Mutational analysis of a nanobody against a VRR-NUC domain-containing protein

The target is a VRR-NUC domain-containing protein, or one domain of it: MRTEKDIENYLKKKTKGLCLKFTSPGTIGVPDRIVVMNTGTFFVEVKAPGKKPRPSQVAMHKKIKEAGQHVWVVDSYESVDMALKEMENWV

The starting nanobody, numbered sequentially rather than by an antibody scheme, is: QLQLVESGGGLVQAGGSLRLSCTASGSAYRMGWFRQGPGKEREFVAYIKRDGISKYYADSVKGRFTISRDNAKNTLYLQMNSLKSEDTAVYYCAASLDESYLRLVWGKGTRVTVSS

The predicted pose of the binder on its target:
């Protein structure tokens, strides 16, 4: 059974660029990763298979979206592949 | 809760064409196709967003496969042309309901066999 760590490692492996840990001391619910590639900088939240973001994460994702950015929430190798494909083609 | 039903798989000779369909029980933001060949990991084929315009293809199928959707019927299509033996796989319909949360719901798959 794949774990959250397996999915995070897959994201790191498949990213064509930087996949950095994101933290913001004093701020709850920030996404786990910042992905930096030639098309831009993106936020990714990694969850174990079938797990939903916590309410604090959902609230933070909404604030990030209201500020004009997008957060991808991934919980499988396939969702990682889809998210990265969108980022690679980001306009 | 969202249910996906694929159809259109079968046996086809190399160079031939097939059209796959996937009907969803409700609307979805992303719909797409993955495939799993014998002894291989499941791999991305194509997907399309709700707008019907934002389309994404694996390099191995680009130019040969065309994805489309009919939102009024909640139906996803994959037109597969110039088929090759390496396209032999079980093709799975997948969908995500939400723009941000990419949790995929899966169909049971439809078998495509490309003979030489």

All structures and binding effects described here are computational predictions, not measurements.

Round 1 combines p.Ser100Val and p.Leu102Trp, which in this binder are predicted to leave binding about the same. Both lie in CDR3, the third binding loop, and keep their backbone hydrogen bonds with target Val73. Trp102 extends the leucine's packing on target Trp72 and Ala83 to Val73, Val74, Met82 and Glu86, while Val100 loses the serine's hydrogen bond to the target Val71 backbone. Gains and losses may cancel. The starting design remains the reference, the best design so far.

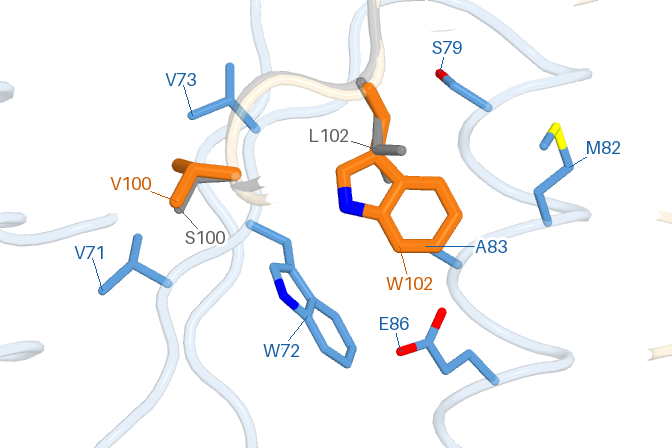
Mutations p.Ser100Val and p.Leu102Trp, with old side chains in gray, new ones in orange, and target residues including Val71, Trp72, Val73 and Met82 in blue. Dashes in these pictures mark polar contacts in a single prediction; the description keeps to bonds found in a majority of the models.

Round 2 tests p.Ser100Tyr, and the expectation is that it strengthens binding. In place of the serine's bond to target Val71, the tyrosine packs against target Pro53, His61, Val71 and Val73 and hydrogen-bonds to His61, with the backbone pairing intact. A large aromatic ring probably covers a partly nonpolar surface that serine leaves open. This design becomes the reference.

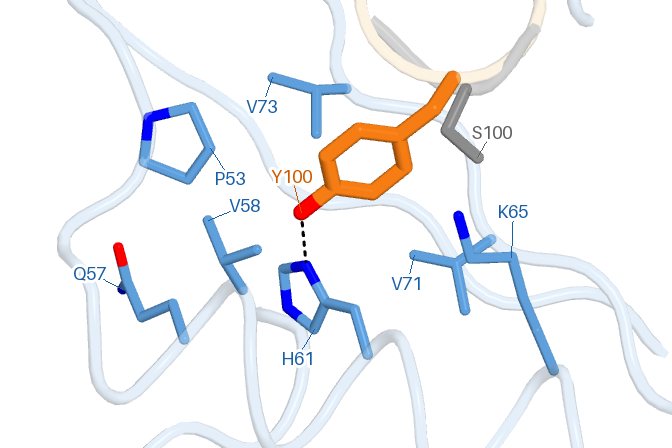
Mutation p.Ser100Tyr with target Pro53, His61, Val71 and Val73.

In round 3, p.Glu99Met produces far looser predicted binding than the reference and is dropped. In the reference, this CDR3 glutamate only grazes target Trp72, and the methionine finds no stable partner. The mutation removes a negative charge, but the contacts do not explain so large a loss.

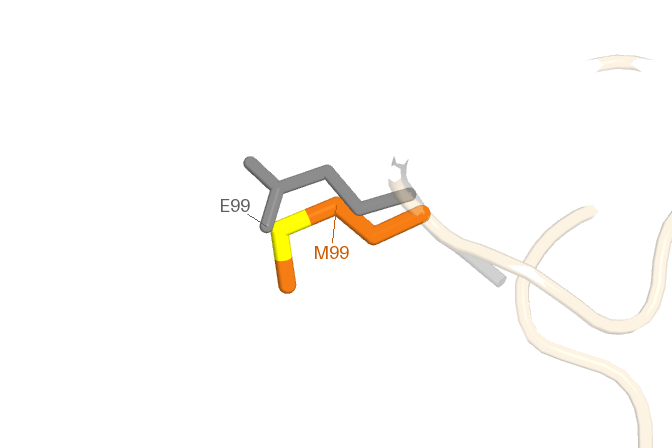
Mutation p.Glu99Met, with no target residue near enough to be shown.

As a result of p.Tyr47Trp and p.Tyr100Phe in round 4, predicted affinity decreases sharply. Binder Tyr47, at the edge of CDR2, lies against a target helix and hydrogen-bonds to its Glu86 and the backbone of its Met82. Tryptophan keeps only the packing on Met82. Phe100 loses the bond to target His61 and shifts to Lys65 and His70. Either change could be responsible, and neither is kept.

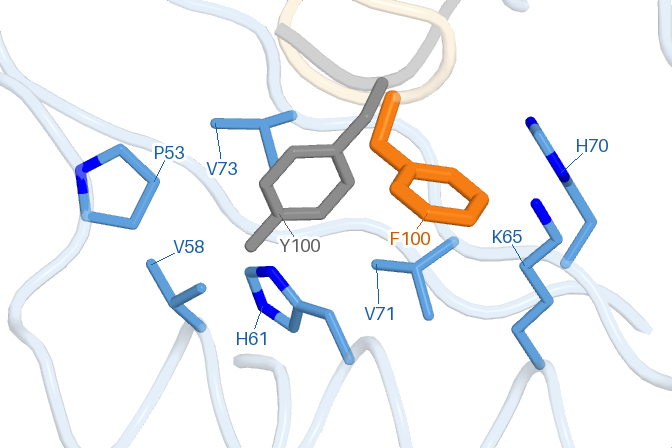
Mutation p.Tyr100Phe with target Pro53, His61, Lys65 and His70.

Round 5 pairs p.Gly52Glu with p.Leu102Ile, which in this binder are predicted to boost binding. Binder position 52, in CDR2, has no lasting target contact before or after. Ile102 stays on target Trp72 and Ala83 and exchanges Val74 for Ser79. Nearby, binder Tyr101 gains packing and a hydrogen bond with target Asp75 as binder Arg103 loses its packing there. The isoleucine's branching may seat the loop better, although the two mutations cannot be separated. Both enter the reference.

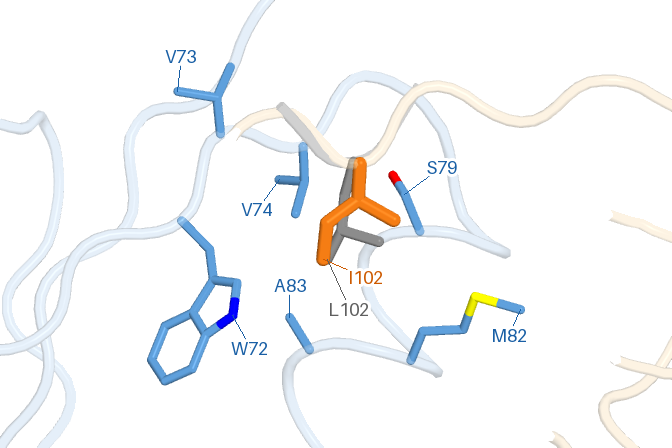
Mutation p.Leu102Ile with target Trp72, Val74, Ser79 and Ala83.

Round 6 introduces p.Tyr101Gln, which is expected to leave binding essentially unchanged. The tyrosine rests on target Lys52, Val73 and Asp75 and hydrogen-bonds to Asp75 and the Lys51 backbone. Glutamine lacks these bonds and lies against target Pro53 and Val73, which suggests that the ring and its hydrogen bonds are dispensable. The reference keeps Tyr101.

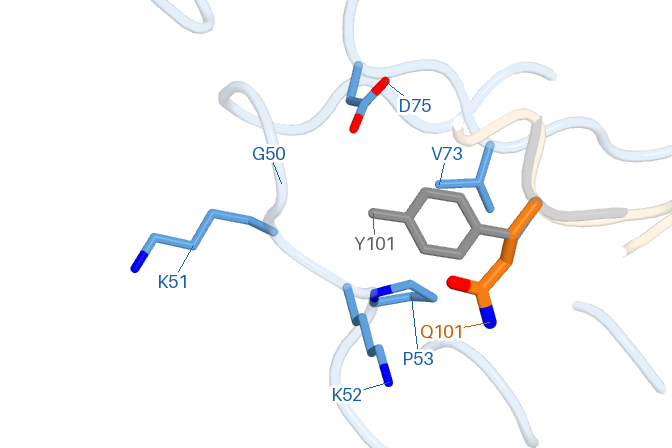
Mutation p.Tyr101Gln with target Lys51, Lys52, Pro53, Val73 and Asp75.

In round 7, p.Tyr101Leu and p.Arg103Lys give looser modelled binding than the reference. Leu101 leaves the tyrosine's site for target Ser79, Met82 and Ala83 and pairs its backbone with Val73. Lys103 touches target Gly50 and makes a backbone hydrogen bond to Asp75, which the arginine hardly reaches. CDR3 appears to slip along the target strand, perhaps into a poorer fit. The pair is discarded.

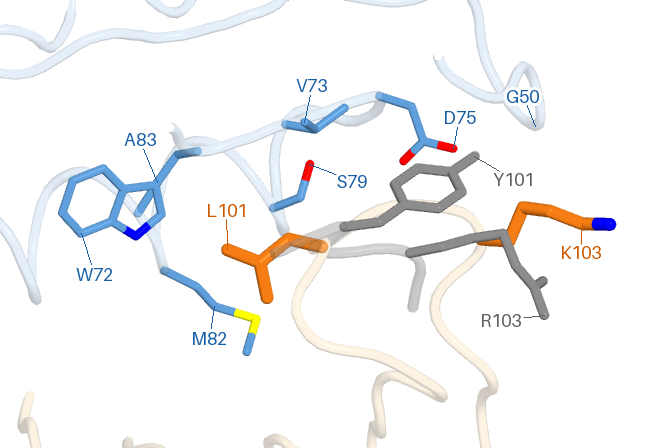
Mutations p.Tyr101Leu and p.Arg103Lys with target Gly50, Val73, Asp75 and Met82.

As a result of p.Tyr101Lys in round 8, computed affinity decreases, and the reference stands. Lysine gives up the tyrosine's hydrogen bonds and contacts target Pro53 and Val73, just as the tolerated glutamine does. The difference may therefore be its positive charge, placed near target Lys51 and Lys52. Binder Tyr100 also loses contact with target Pro53.

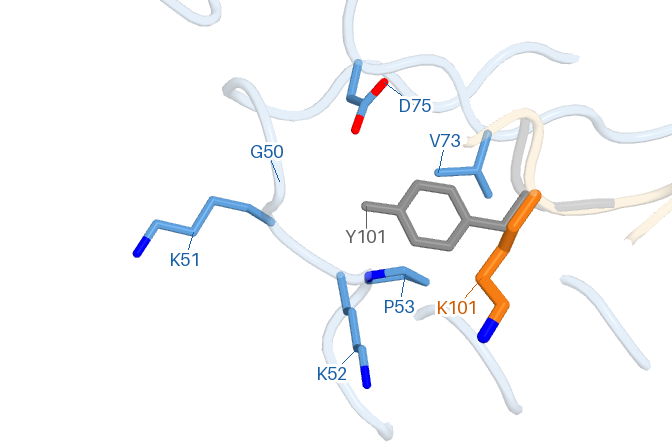
Mutation p.Tyr101Lys with target Lys51, Lys52, Pro53 and Val73.

Round 9 tests p.Tyr56Asp, which in this binder is predicted to reduce binding. Tyr56, just past the CDR2 loop, spans target Lys85, Glu86 and Asn89, whereas the short aspartate reaches only Lys85. Binder Tyr47 also loses its hydrogen bonds to the target. Reduced coverage and a negative charge near target Glu86 are plausible causes, and the tyrosine is retained.

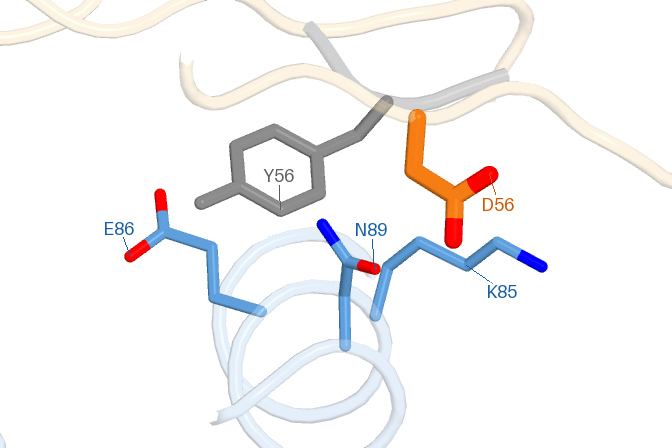
Mutation p.Tyr56Asp with target Lys85, Glu86 and Asn89.

Round 10 applies p.Tyr100Phe alone, and the expectation is that binding stays about the same. The ring leaves the tyrosine's site, including the bond to target His61, for target His70, Trp72 and Trp90, while the backbone still pairs with Val73. Aromatic packing thus seems to matter more than the hydroxyl. This also points to p.Tyr47Trp as the likelier liability in round 4, although the reference has since changed. Tyr100 stays.

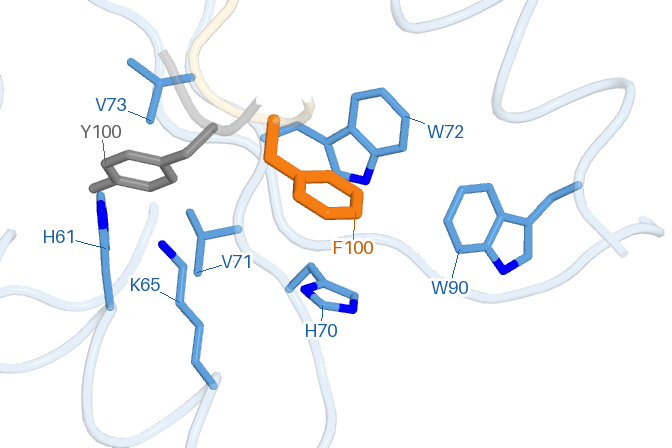
Mutation p.Tyr100Phe with target His61, His70, Trp72 and Trp90.

In round 11, p.Tyr56Lys and p.Tyr100His produce far looser predicted binding than the reference. Lys56 keeps contact with target Lys85 and Asn89 but loses Glu86. His100 lies on target Val71 and Trp72, giving up Pro53 and His61. A like charge beside target Lys85 and a smaller, more polar ring in CDR3 could both contribute. Neither is carried forward.

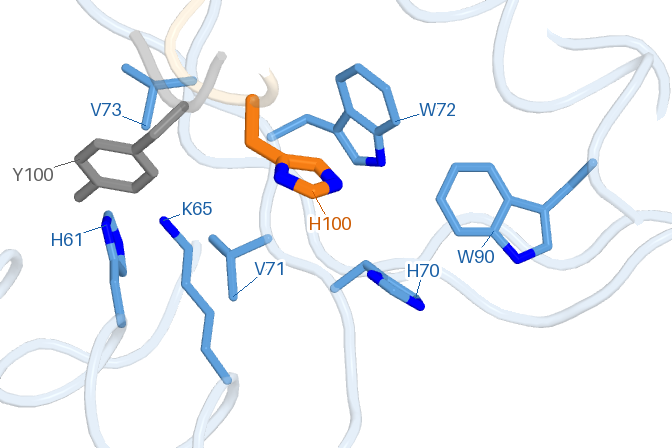
Mutation p.Tyr100His with target His61, Val71, Trp72 and Val73.

As a result of p.Tyr101Gly and p.Leu104Tyr in round 12, predicted affinity falls steeply, and both are rejected. In the reference, Tyr101 engages the target around Lys52 and Asp75, and Leu104 rests on target Glu78 and Met82. The mutant cannot be placed reliably on the target, so its contacts are unknown. Glycine might loosen the loop and tyrosine might crowd the helix, but both ideas are conjecture.

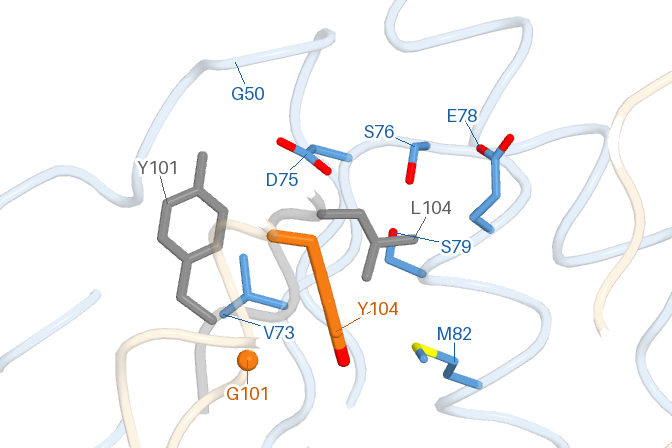
Mutations p.Tyr101Gly and p.Leu104Tyr with target Val73, Asp75, Glu78 and Met82.

Round 13 introduces p.Arg30Lys, which in this binder does not appreciably alter modelled binding. At this CDR1 position, lysine preserves the arginine's salt bridge with target Glu86 and adds packing against Met82, while binder Tyr100 shifts toward target His70 and Trp72. Either positive side chain appears to serve. The reference keeps Arg30.

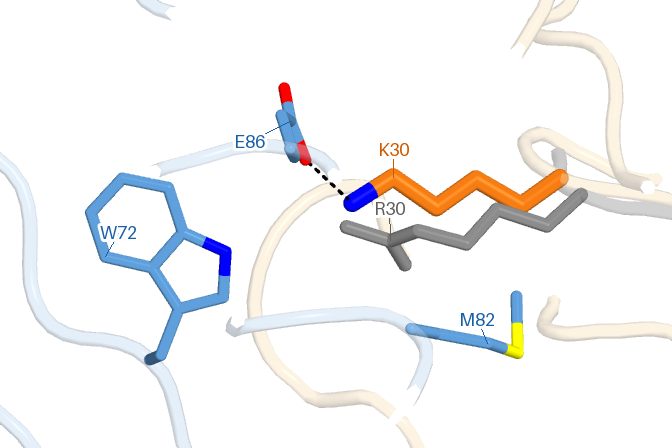
Mutation p.Arg30Lys with target Trp72, Met82 and Glu86.

Round 14 combines p.Arg30Thr and p.Lys49Ser, which are expected to weaken binding greatly. Both original residues form salt bridges with target Glu86. Thr30 still hydrogen-bonds to it and touches target Met82, but Ser49, in CDR2, makes no stable contact, and binder Tyr47 loses its hydrogen bonds to the target. Loss of charge pairing around the glutamate is the likely cause, with each mutation's share unresolved. The reference is unchanged.

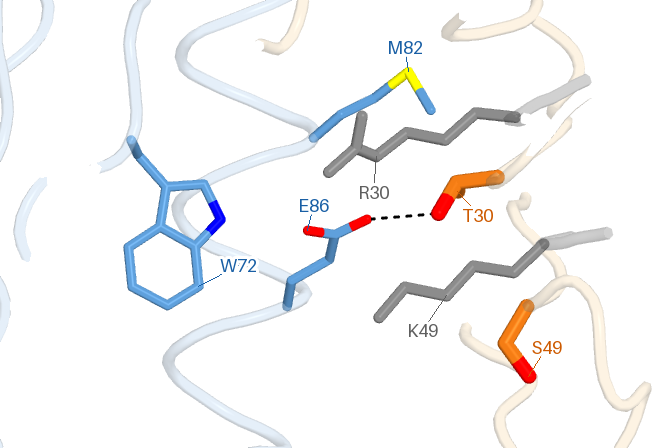
Mutations p.Arg30Thr and p.Lys49Ser with target Trp72, Met82 and Glu86.

In round 15, p.Arg103His produces tighter predicted binding than the reference. Where the arginine only brushes target Asp75, histidine packs against it and forms a hydrogen bond. The compact ring probably holds a polar group at a more suitable distance than the long, flexible arginine does. This design becomes the reference.

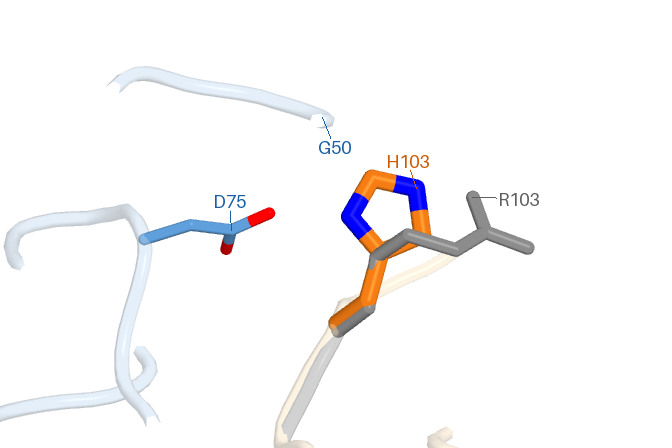
Mutation p.Arg103His with target Gly50 and Asp75.

With p.Arg50Ser in round 16, computed affinity holds. Neither arginine nor serine at this CDR2 position contacts the target persistently, consistent with a side chain outside the interface. The mutation is not adopted.

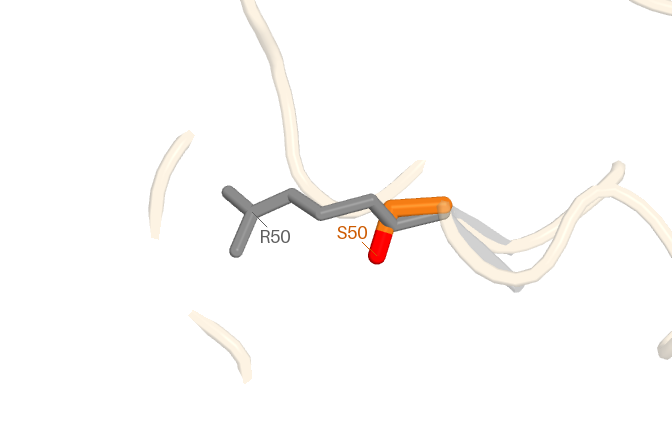
Mutation p.Arg50Ser, with no target residue close enough to appear.

The best design overall is that of round 15, which carries p.Gly52Glu, p.Ser100Tyr, p.Leu102Ile and p.Arg103His. It is predicted to bind far better than the starting nanobody, and its interface is modelled with confidence.

Its sequence is: QLQLVESGGGLVQAGGSLRLSCTASGSAYRMGWFRQGPGKEREFVAYIKRDEISKYYADSVKGRFTISRDNAKNTLYLQMNSLKSEDTAVYYCAASLDEYYIHLVWGKGTRVTVSS

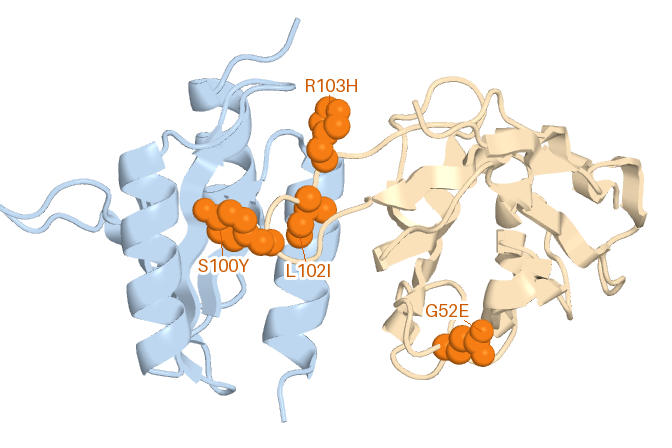
The final complex, with the target in pale blue, the binder in pale orange and the side chains that differ from the start as orange spheres.

Against this target, the predictions favor a CDR3 that pairs with the backbone of target Val73 through binder positions 100 and 102. Position 100 does best with a large aromatic residue, tyrosine or phenylalanine. Position 102 suits a hydrophobic side chain against target Trp72 and Ala83, although the gain with isoleucine is seen only alongside binder Glu52. Position 101 accepts tyrosine or glutamine, both uncharged and polar, and histidine at 103 is preferred to arginine beside target Asp75.

Along the target helix, the favored designs surround target Glu86 with positive charges at binder positions 30 (arginine or lysine) and 49, and with tyrosines at 47 and 56. Binder Phe34, Arg42, Phe44, Leu104 and Trp106 cover target Glu78, Met82 and Lys85, though none is tested alone. The predictions disfavor lysine at binder position 101, aspartate at 56 and methionine in place of Glu99, despite that residue's scant contact. They also disfavor the paired changes that remove the salt bridges to target Glu86, replace binder Tyr47 or Tyr56 together with Tyr100, or put leucine or glycine at 101 alongside another CDR3 mutation.